A binder to this site on the holo-[acyl-carrier-protein] synthase of Mycoplasmatota faces a mixed chemical problem. Aromatic and aliphatic side chains lie among acidic and basic ones on neighbouring helices and loops, so covering the nonpolar surface also means finding partners for nearby charges. All complexes described here are computer models, and every binding outcome is predicted from them rather than measured.

The target sequence is: MKIGVDITSISRFKQLTPGFEKRFCHIDELKRLETQVDKAHYLASLWAIKEALFKADNSLCFFDQINIQKNNGLWVYKDWKISTSNEQDLIVAFVATDKE

The starting binder, a nanobody, is: EVQLLESGGGLVQPGGSLRLSCAASGFTLSYHSISWVRQAPGKGPEWVSGINGVDDKAYYADSVKGRFTISRDNSKNTLYLQMNSLRAEDTAVYYCAKPYDPDDLTNFDYRGQGTLVTVSS

Predicted starting complex, target first:
Amino acid sequence: MKIGVDITSISRFKQLTPGFEKRFCHIDELKRLETQVDKAHYLASLWAIKEALFKADNSLCFFDQINIQKNNGLWVYKDWKISTSNEQDLIVAFVATDKE
Amino acid sequence: EVQLLESGGGLVQPGGSLRLSCAASGFTLSYHSISWVRQAPGKGPEWVSGINGVDDKAYYADSVKGRFTISRDNSKNTLYLQMNSLRAEDTAVYYCAKPYDPDDLTNFDYRGQGTLVTVSS
């Protein structure tokens, strides 16, 4: 079993240098970003999930090749189990998989 | 229009060196994780090396560690692969590429046409 956790602040993503999102967002995540109501929260969620994934599996090191989706309120990436939570300005992501 | 153009391939003896270049246009290399992917005749694609778009950290396949060095020059929008101590098994067409999915080296956001490296006596 591989697990990872990461915490970040949502405010970090409110004043990004233009284009920084391209450095860690997948091309399809950039498309979905265009329709997000709270873009900073979405970007912070993606970042926390990808940092947690990298901590769980160092081969997941190219964040813009990792396409995180949200289906029926649940974060989805391949066979990973993904949960996020936020309080005030903080967001935490937890990821787990049984795969090697 | 996005273009990636590889160059620098050729015929080299075992133990020799080559430097591959990948010139990008319509595409800002420094914003992206970019990789070198190679494909030997009759074989599937193999990831060789990549550079991370977030912090420019370089990563290498075990088969090339210590022999190959990836780098990029953001002022020239160009990616490089310095290949030293070349072996016959390094013979392949080399592509610079941005894979769509790291587990599927047959689907790319962008890929060049490739440059042939032949390592032979």
């Amino acid at each position: 079993m591989k697990i990872g956790v990461d915490i970040t602040s949502i405010s970090r993503f409110k004043q990004l240098t233009p284009g920084f999102e391209k450095r860690f967002c997948h091309i399809d995540e950039l498309k979905r970003l265009e329709t997000q109501v709270d873009k900073a929260h979405y970007l912070a969620s993606l970042w926390a999930i990808k940092e947690a994934l990298f901590k769980a599996d160092n081969s997941l090191c190219f964040f813009d090749q990792i396409n995180i989706q949200k289906n029926n309120g649940l974060w989805v990436y391949k066979d990973w189990k993904i949960s996020t939570s936020n309080e005030q300005d903080l967001i935490v992501a937890f990821v787990a998989t049984d795969k090697e | 229009e996005v273009q990636l153009l590889e160059s620098g391939g050729g015929l080299v003896q075992p133990g020799g060196s080559l430097r591959l270049s990948c010139a990008a246009s319509g595409f800002t290399l420094s914003y992206h994780s970019i990789s070198w992917v190679r494909q030997a005749p009759g074989k599937g694609p193999e990831w060789v090396s990549g550079i991370n778009g977030v912090d420019d950290k370089a990563y290498y396949a075990d088969s090339v560690k210590g022999r190959f060095t990836i780098s990029r020059d953001n002022s020239k929008n160009t990616l490089y692969l310095q290949m030293n101590s070349l072996r016959a098994e390094d013979t392949a067409v080399y592509y610079c590429a941005k894979p769509y999915d790291p587990d599927d080296l047959t689907n790319f956001d962008y890929r060049g046409q490739g440059t042939l490296v032949t390592v032979s006596s």

Residues are numbered sequentially along each chain, not by an antibody scheme. Each mutant is compared with the parent sequence, the best binder up to that point.

## Glutamate at position 53

The mutation p.Gly53Glu replaces a CDR2 glycine whose backbone hydrogen-bonds to target Arg23. Predicted binding is far weaker, and no reliable pose emerges. The close backbone approach may leave no room for a side chain.

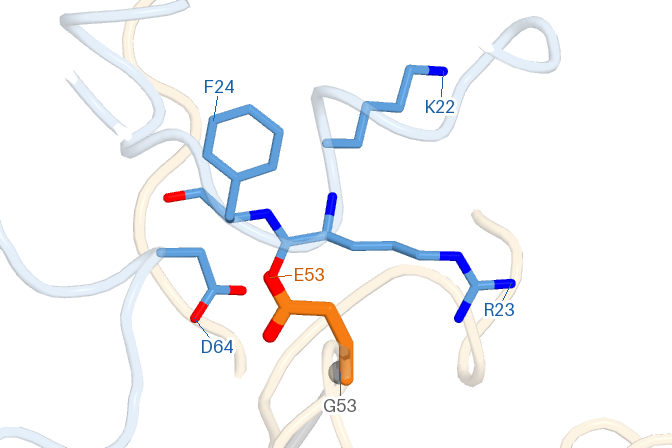
The p.Gly53Glu mutant is overlaid on the parent pose, with the old residue gray, the new one orange, and target Lys22, Arg23, Phe24 and Asp64 blue. These views use one predicted model apiece and draw its polar contacts as dashes; the text goes by what most predictions agree on, which may be fewer bonds.

## Aspartate at position 53

With p.Gly53Asp, a shorter acid occupies the same backbone contact with target Arg23. This is predicted to be strongly deleterious, and the binder's placement is again uncertain. Shortening the side chain brings no rescue, suggesting a need for glycine's size or backbone flexibility.

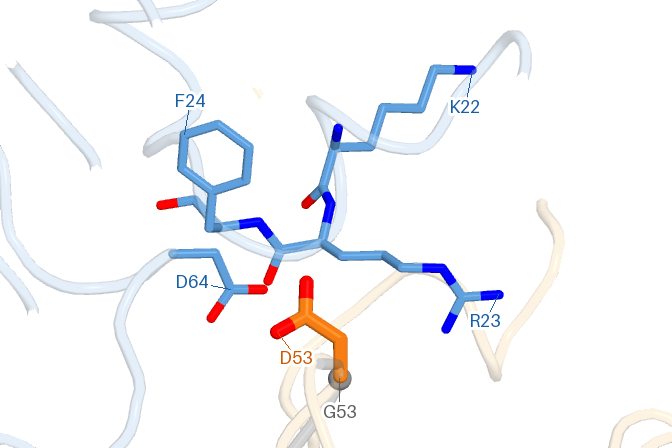
An overlay on the parent pose shows p.Gly53Asp near target Arg23 and Phe24.

## Positions 50 and 109

In p.Gly50Glu/p.Asp109Leu, the original CDR2 glycine grazes target Phe62, and the CDR3 aspartate rests against target Ile27. Computed binding goes down. The binder adopts a different pose, with Glu50 forming a salt bridge to target Arg23 and Leu109 contacting target Cys61 and Phe62. Either mutation could drive this rearrangement.

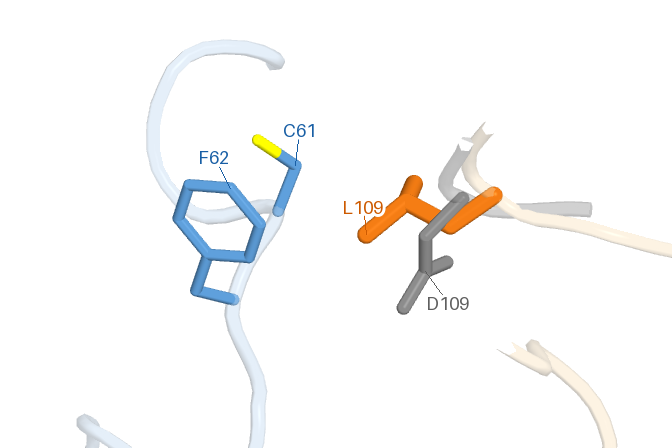
The p.Asp109Leu site appears beside target Cys61 and Phe62, with the parent laid onto the new pose.

## Alanine at position 100

The mutation p.Tyr100Ala removes a CDR3 ring lying against target His26, Ile27 and Asp28. This tyrosine also hydrogen-bonds to Asp28 and, through its backbone, to His26. Predicted affinity decreases sharply, and the complex cannot be modelled with confidence. A methyl group presumably replaces neither the ring's surface nor its polar tip.

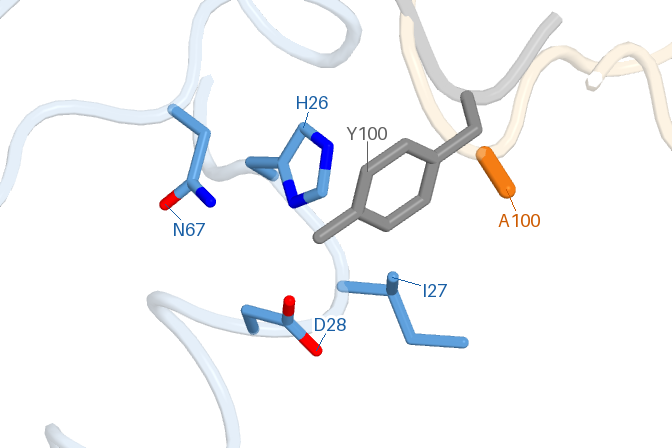
Superposed on the parent pose, p.Tyr100Ala is shown with target His26, Ile27 and Asp28.

## Positions 32 and 100

The pair p.His32Lys/p.Tyr100Lys replaces the same tyrosine and a CDR1 histidine that lightly touches target Lys22 and Asp64. Computed binding drops steeply, leaving no dependable pose. Lysine may be a poor substitute for the ring despite the nearby target Asp28, although the two mutations cannot be separated.

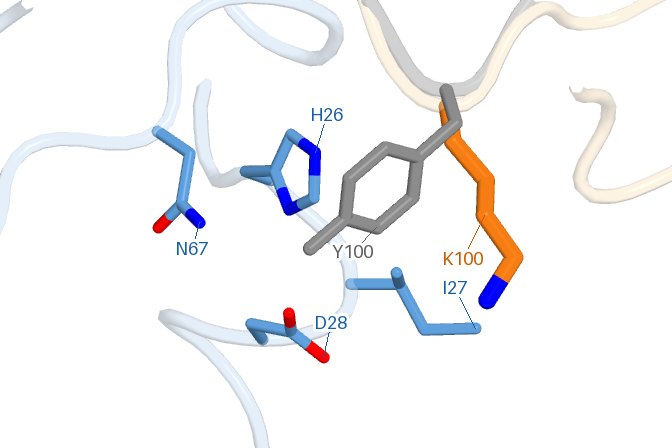
The p.Tyr100Lys mutation is laid onto the parent pose beside target His26, Ile27 and Asp28.

## Isoleucine at position 54

The mutation p.Val54Ile adds one carbon to a CDR2 residue nestled against target Arg23, Phe24 and Trp47. Predicted affinity increases, and this mutant becomes the parent sequence. Ile54 keeps those contacts and also reaches target Phe63, probably filling the aromatic patch more completely.

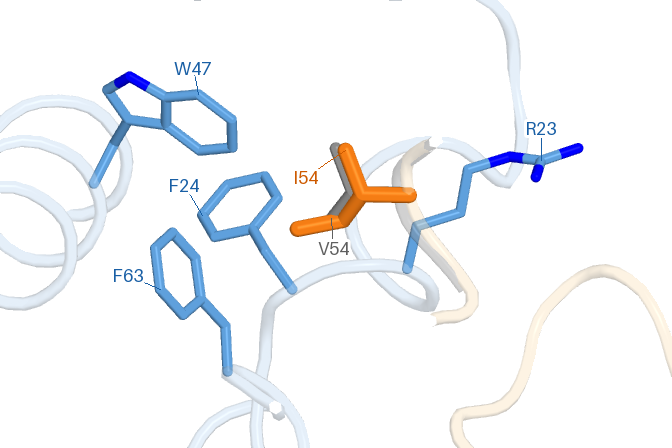
The p.Val54Ile site is shown among target Arg23, Phe24, Trp47 and Phe63.

## Arginine at 30, alanine at 102

In p.Ser30Arg/p.Pro102Ala, the original CDR1 serine makes a backbone hydrogen bond to target Arg23, and the CDR3 proline leans on target Gln65. The modelled interface deteriorates greatly. Ala102 gains a backbone-to-backbone hydrogen bond with Gln65, but Arg30 brings positive charge close to Arg23. Repulsion is a plausible cause, though it is not tested alone.

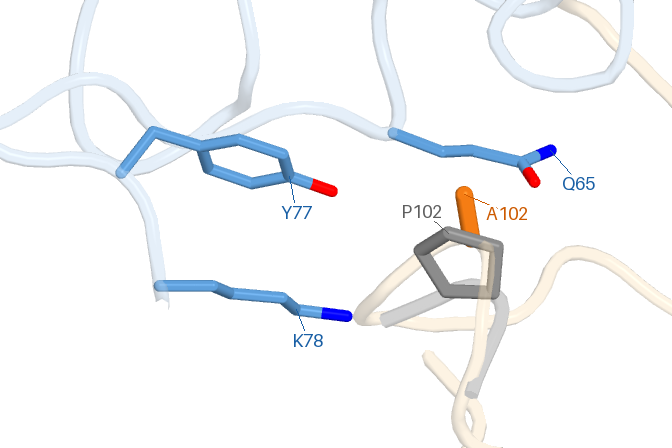
The p.Pro102Ala mutation is drawn with target Gln65, Tyr77 and Lys78.

## Positions 50 and 59

The CDR2 pair p.Gly50Ala/p.Tyr59Arg changes the glycine skirting target Phe62 and a tyrosine covering target Cys61 and Phe62. Predicted binding is much weaker. Ala50 meets Phe62, Arg59 contacts target Ser59, Cys61 and Phe62, and binder Lys57 reaches target Phe54. However, binder Trp47 loses Phe62, and binder Pro99 loses target Gln65. The new contacts apparently fail to compensate for disturbed packing, to which either mutation may contribute.

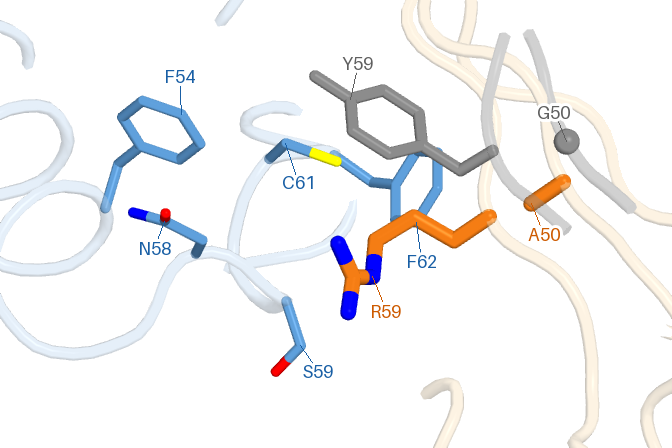
Both sites of p.Gly50Ala/p.Tyr59Arg appear with target Phe54, Ser59, Cys61 and Phe62.

## Leucine at position 50

The mutation p.Gly50Leu changes only the glycine at the edge of target Phe62. It is predicted to be highly deleterious, and no trustworthy pose results. Limited space would explain this and is consistent with the earlier glutamate and alanine mutants here.

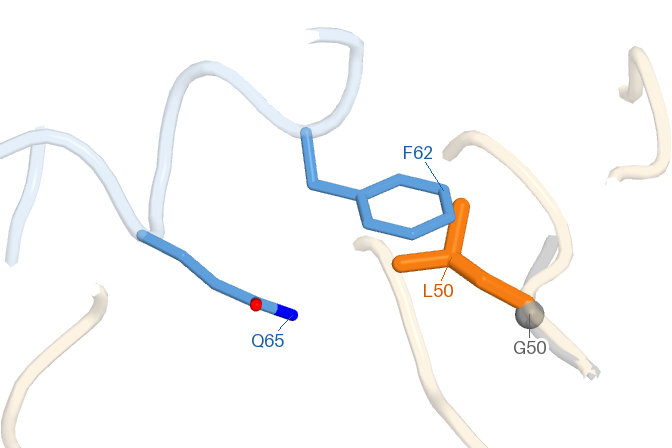
Placed on the parent pose, p.Gly50Leu is shown beside target Phe62 and Gln65.

## Arginine at position 100

With p.Tyr100Arg, a long cation replaces the ring spanning target His26, Ile27 and Asp28. Predicted affinity decreases. Arg100 retains the packing and backbone hydrogen bond at His26 and forms a salt bridge with Asp28, but no longer lies against Ile27 or Asp28. Charge pairing seems to replace the ring only in part.

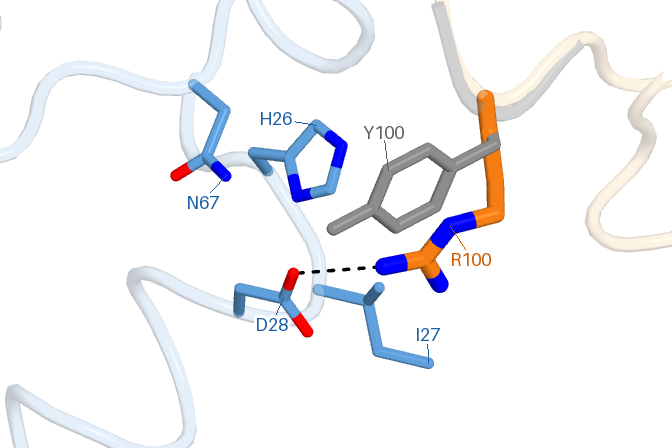
The p.Tyr100Arg site is viewed with target His26, Ile27 and Asp28.

## Glutamine at position 100

The mutation p.Tyr100Gln substitutes a neutral amide for the ring on that same target stretch. Computed binding goes down substantially. Gln100 only brushes target His26 and Gln65, and the tyrosine's hydrogen bonds are gone, suggesting that polarity without sufficient reach and surface is inadequate.

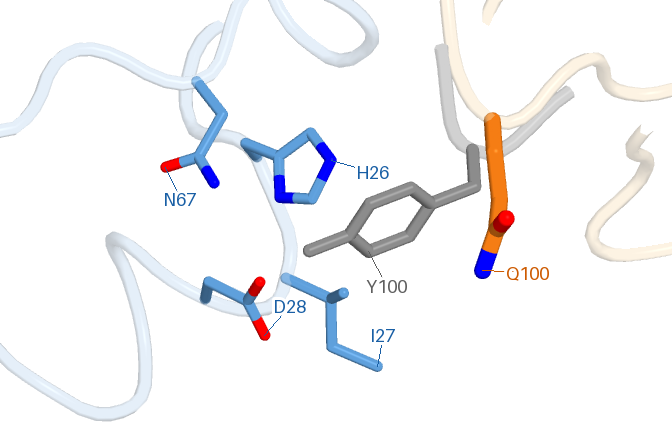
Target His26, Ile27, Asp28 and Asn67 are drawn around p.Tyr100Gln.

## Tryptophan at position 53

In p.Gly53Trp, a bulky aromatic residue replaces the glycine bonded to target Arg23. Predicted binding is far weaker, with no convincing placement of the binder. Since two acids and an aromatic residue fare alike, space or backbone geometry is a likelier constraint than charge.

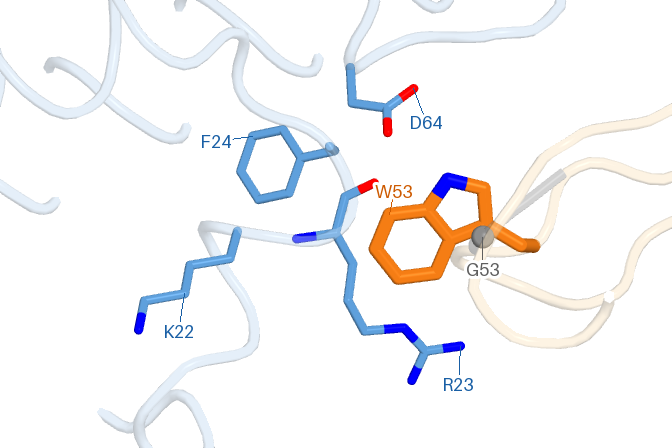
The p.Gly53Trp mutant is superposed on the parent pose near target Arg23 and Phe24.

## Glutamate at position 109

The mutation p.Asp109Glu lengthens an acid that, in the current parent sequence, scarcely reaches target Ile27. The modelled interface improves, and the mutation is carried forward. Glu109 rests against Ile27, while binder Lys98 gains packing against target Asp64. The extra methylene probably supplies reach while preserving the charge.

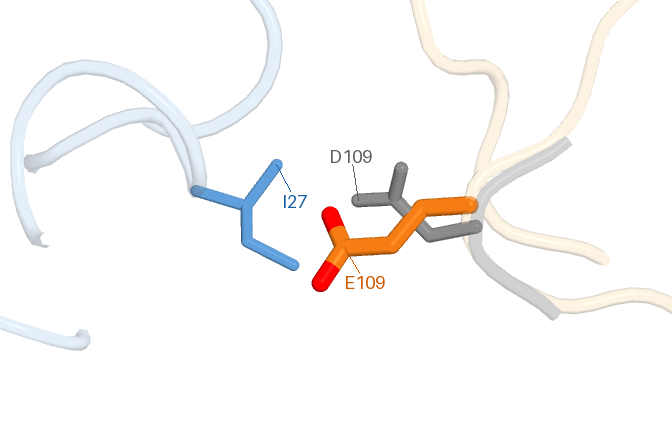
The p.Asp109Glu site is shown next to target Ile27.

## Alanine at position 33

The mutation p.Ser33Ala removes a CDR1 hydroxyl that hydrogen-bonds to target Asp64. The serine also contacts target Phe62 and bonds through its backbone to target Asp64 and Gln65. The change is predicted to be deleterious. Ala33 keeps the packing and backbone bonds, and binder His32 now bonds to Asp64, but binder Pro99 loses Gln65. The missing hydroxyl bond is the likeliest cost.

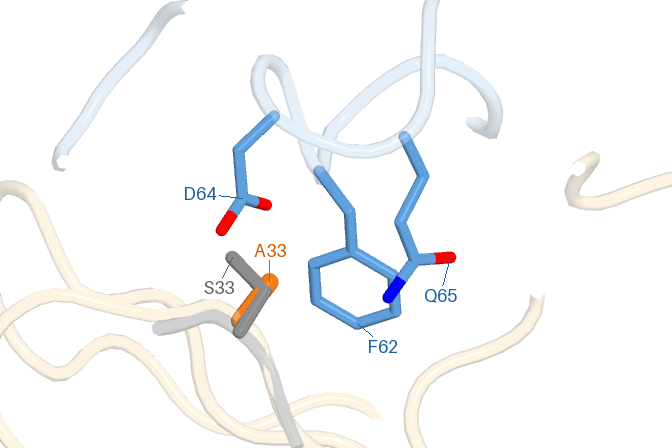
The p.Ser33Ala mutation appears with target Phe62, Asp64 and Gln65.

## Valine at position 52

In p.Asn52Val, the original CDR2 amide hydrogen-bonds to the backbone of target Cys61 and lies against target Phe62. Predicted affinity decreases greatly. Val52 still touches Phe62 but cannot make the hydrogen bond, possibly leaving a covered backbone group without a partner.

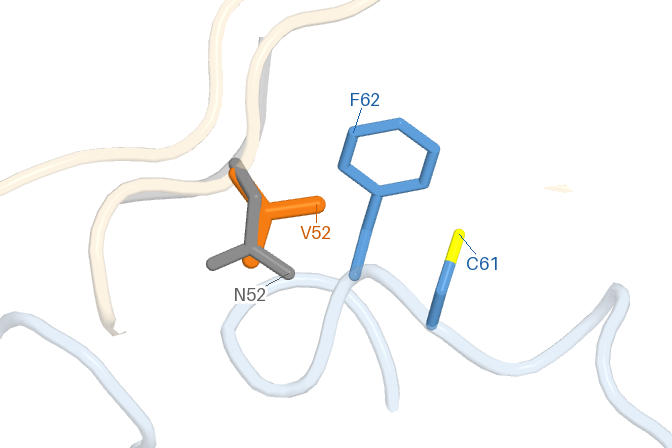
Target Cys61 and Phe62 are shown beside p.Asn52Val.

## Glutamate at 30, valine at 102

The pair p.Ser30Glu/p.Pro102Val replaces the serine bonded to target Arg23 and the proline against target Gln65. Computed binding goes up, and both mutations enter the parent sequence. Glu30 lies along Arg23 and forms a salt bridge with it. Val102 contacts target Phe62 and Ile66 and makes a main-chain hydrogen bond with Gln65. Binder Asp101 gains a hydrogen bond to target Tyr77, while binder Tyr100 loses target Ile27. Because alanine at 102 also makes the main-chain bond, charge pairing and added nonpolar contact are likelier explanations, though their shares are unknown.

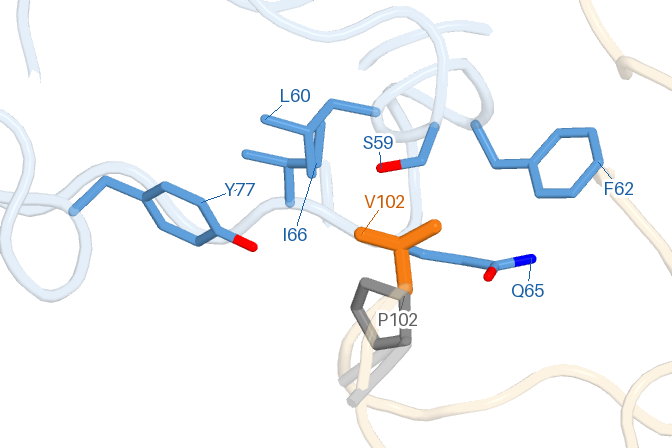
The p.Pro102Val site is drawn with target Phe62, Gln65, Ile66 and Tyr77.

## Positions 33 and 35

In p.Ser33Thr/p.Ser35Arg, the first serine engages target Phe62, Asp64 and Gln65, while the second just reaches Phe62. The modelled interface deteriorates severely. Thr33 preserves the serine's interactions, and Arg35 contacts Phe62 and hydrogen-bonds to Gln65. Yet binder Tyr31 loses its packing against target Lys22, as does binder Asn52 against Phe62. Added bulk at either position may displace these neighbours.

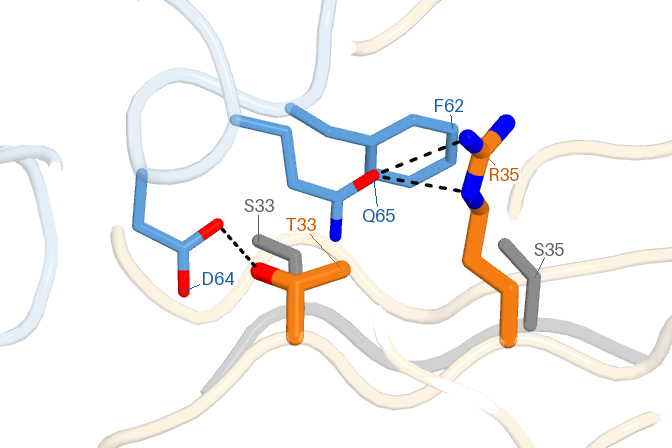
Both sites of p.Ser33Thr/p.Ser35Arg appear with target Phe62, Asp64 and Gln65.

## Glycine at position 98

The mutation p.Lys98Gly removes a CDR3 side chain that lies against target Asp64 and Gln65 and forms a salt bridge with the former. Predicted binding is much weaker, and the pose is uncertain. Lost charge pairing, lost packing and a looser loop may all contribute.

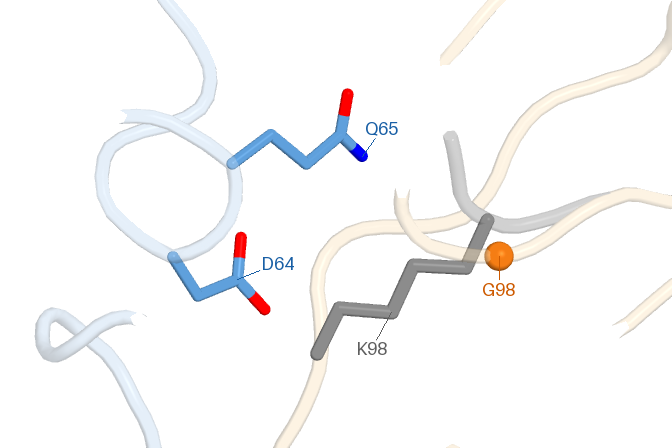
An overlay on the parent pose shows p.Lys98Gly with target Asp64 and Gln65.

## The resulting interface

The best design overall carries p.Ser30Glu/p.Val54Ile/p.Pro102Val/p.Asp109Glu. Its interface is modelled with confidence, and its predicted binding is far stronger than that of the starting nanobody.

Its sequence is: EVQLLESGGGLVQPGGSLRLSCAASGFTLEYHSISWVRQAPGKGPEWVSGINGIDDKAYYADSVKGRFTISRDNSKNTLYLQMNSLRAEDTAVYYCAKPYDVDDLTNFEYRGQGTLVTVSS

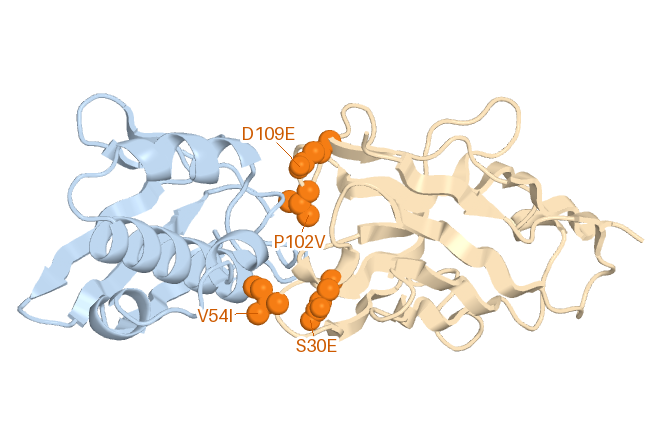
The whole complex is shown with the target pale blue, the binder pale orange and the side chains that differ from the start as orange spheres.

The predictions favor a binder that surrounds target Phe62 while satisfying the polar groups beside it. On the binder, this means a small hydroxyl at 33 and lysine at 98 for target Asp64, and asparagine at 52 for the target Cys61 backbone, with binder Trp47 and Tyr59 left against Phe62. Tyrosine is preferred at binder position 100, where it spans target His26 and Asp28.

Around this core, the models favor modest nonpolar reach and complementary charge: isoleucine at 54 for the aromatic patch, glutamate at 109 for target Ile27, and glutamate at 30 for target Arg23 together with valine at 102 for target Phe62 and Ile66. Binder Asp101 and Asp103 pair with target Lys78, although neither is varied. The predictions argue against side chains at binder glycines 50 and 53 and against stripping the core of its polar partners. Less certainly, since the evidence comes from paired mutations, they also disfavor positive charge at 30 and extra bulk at 33 and 35.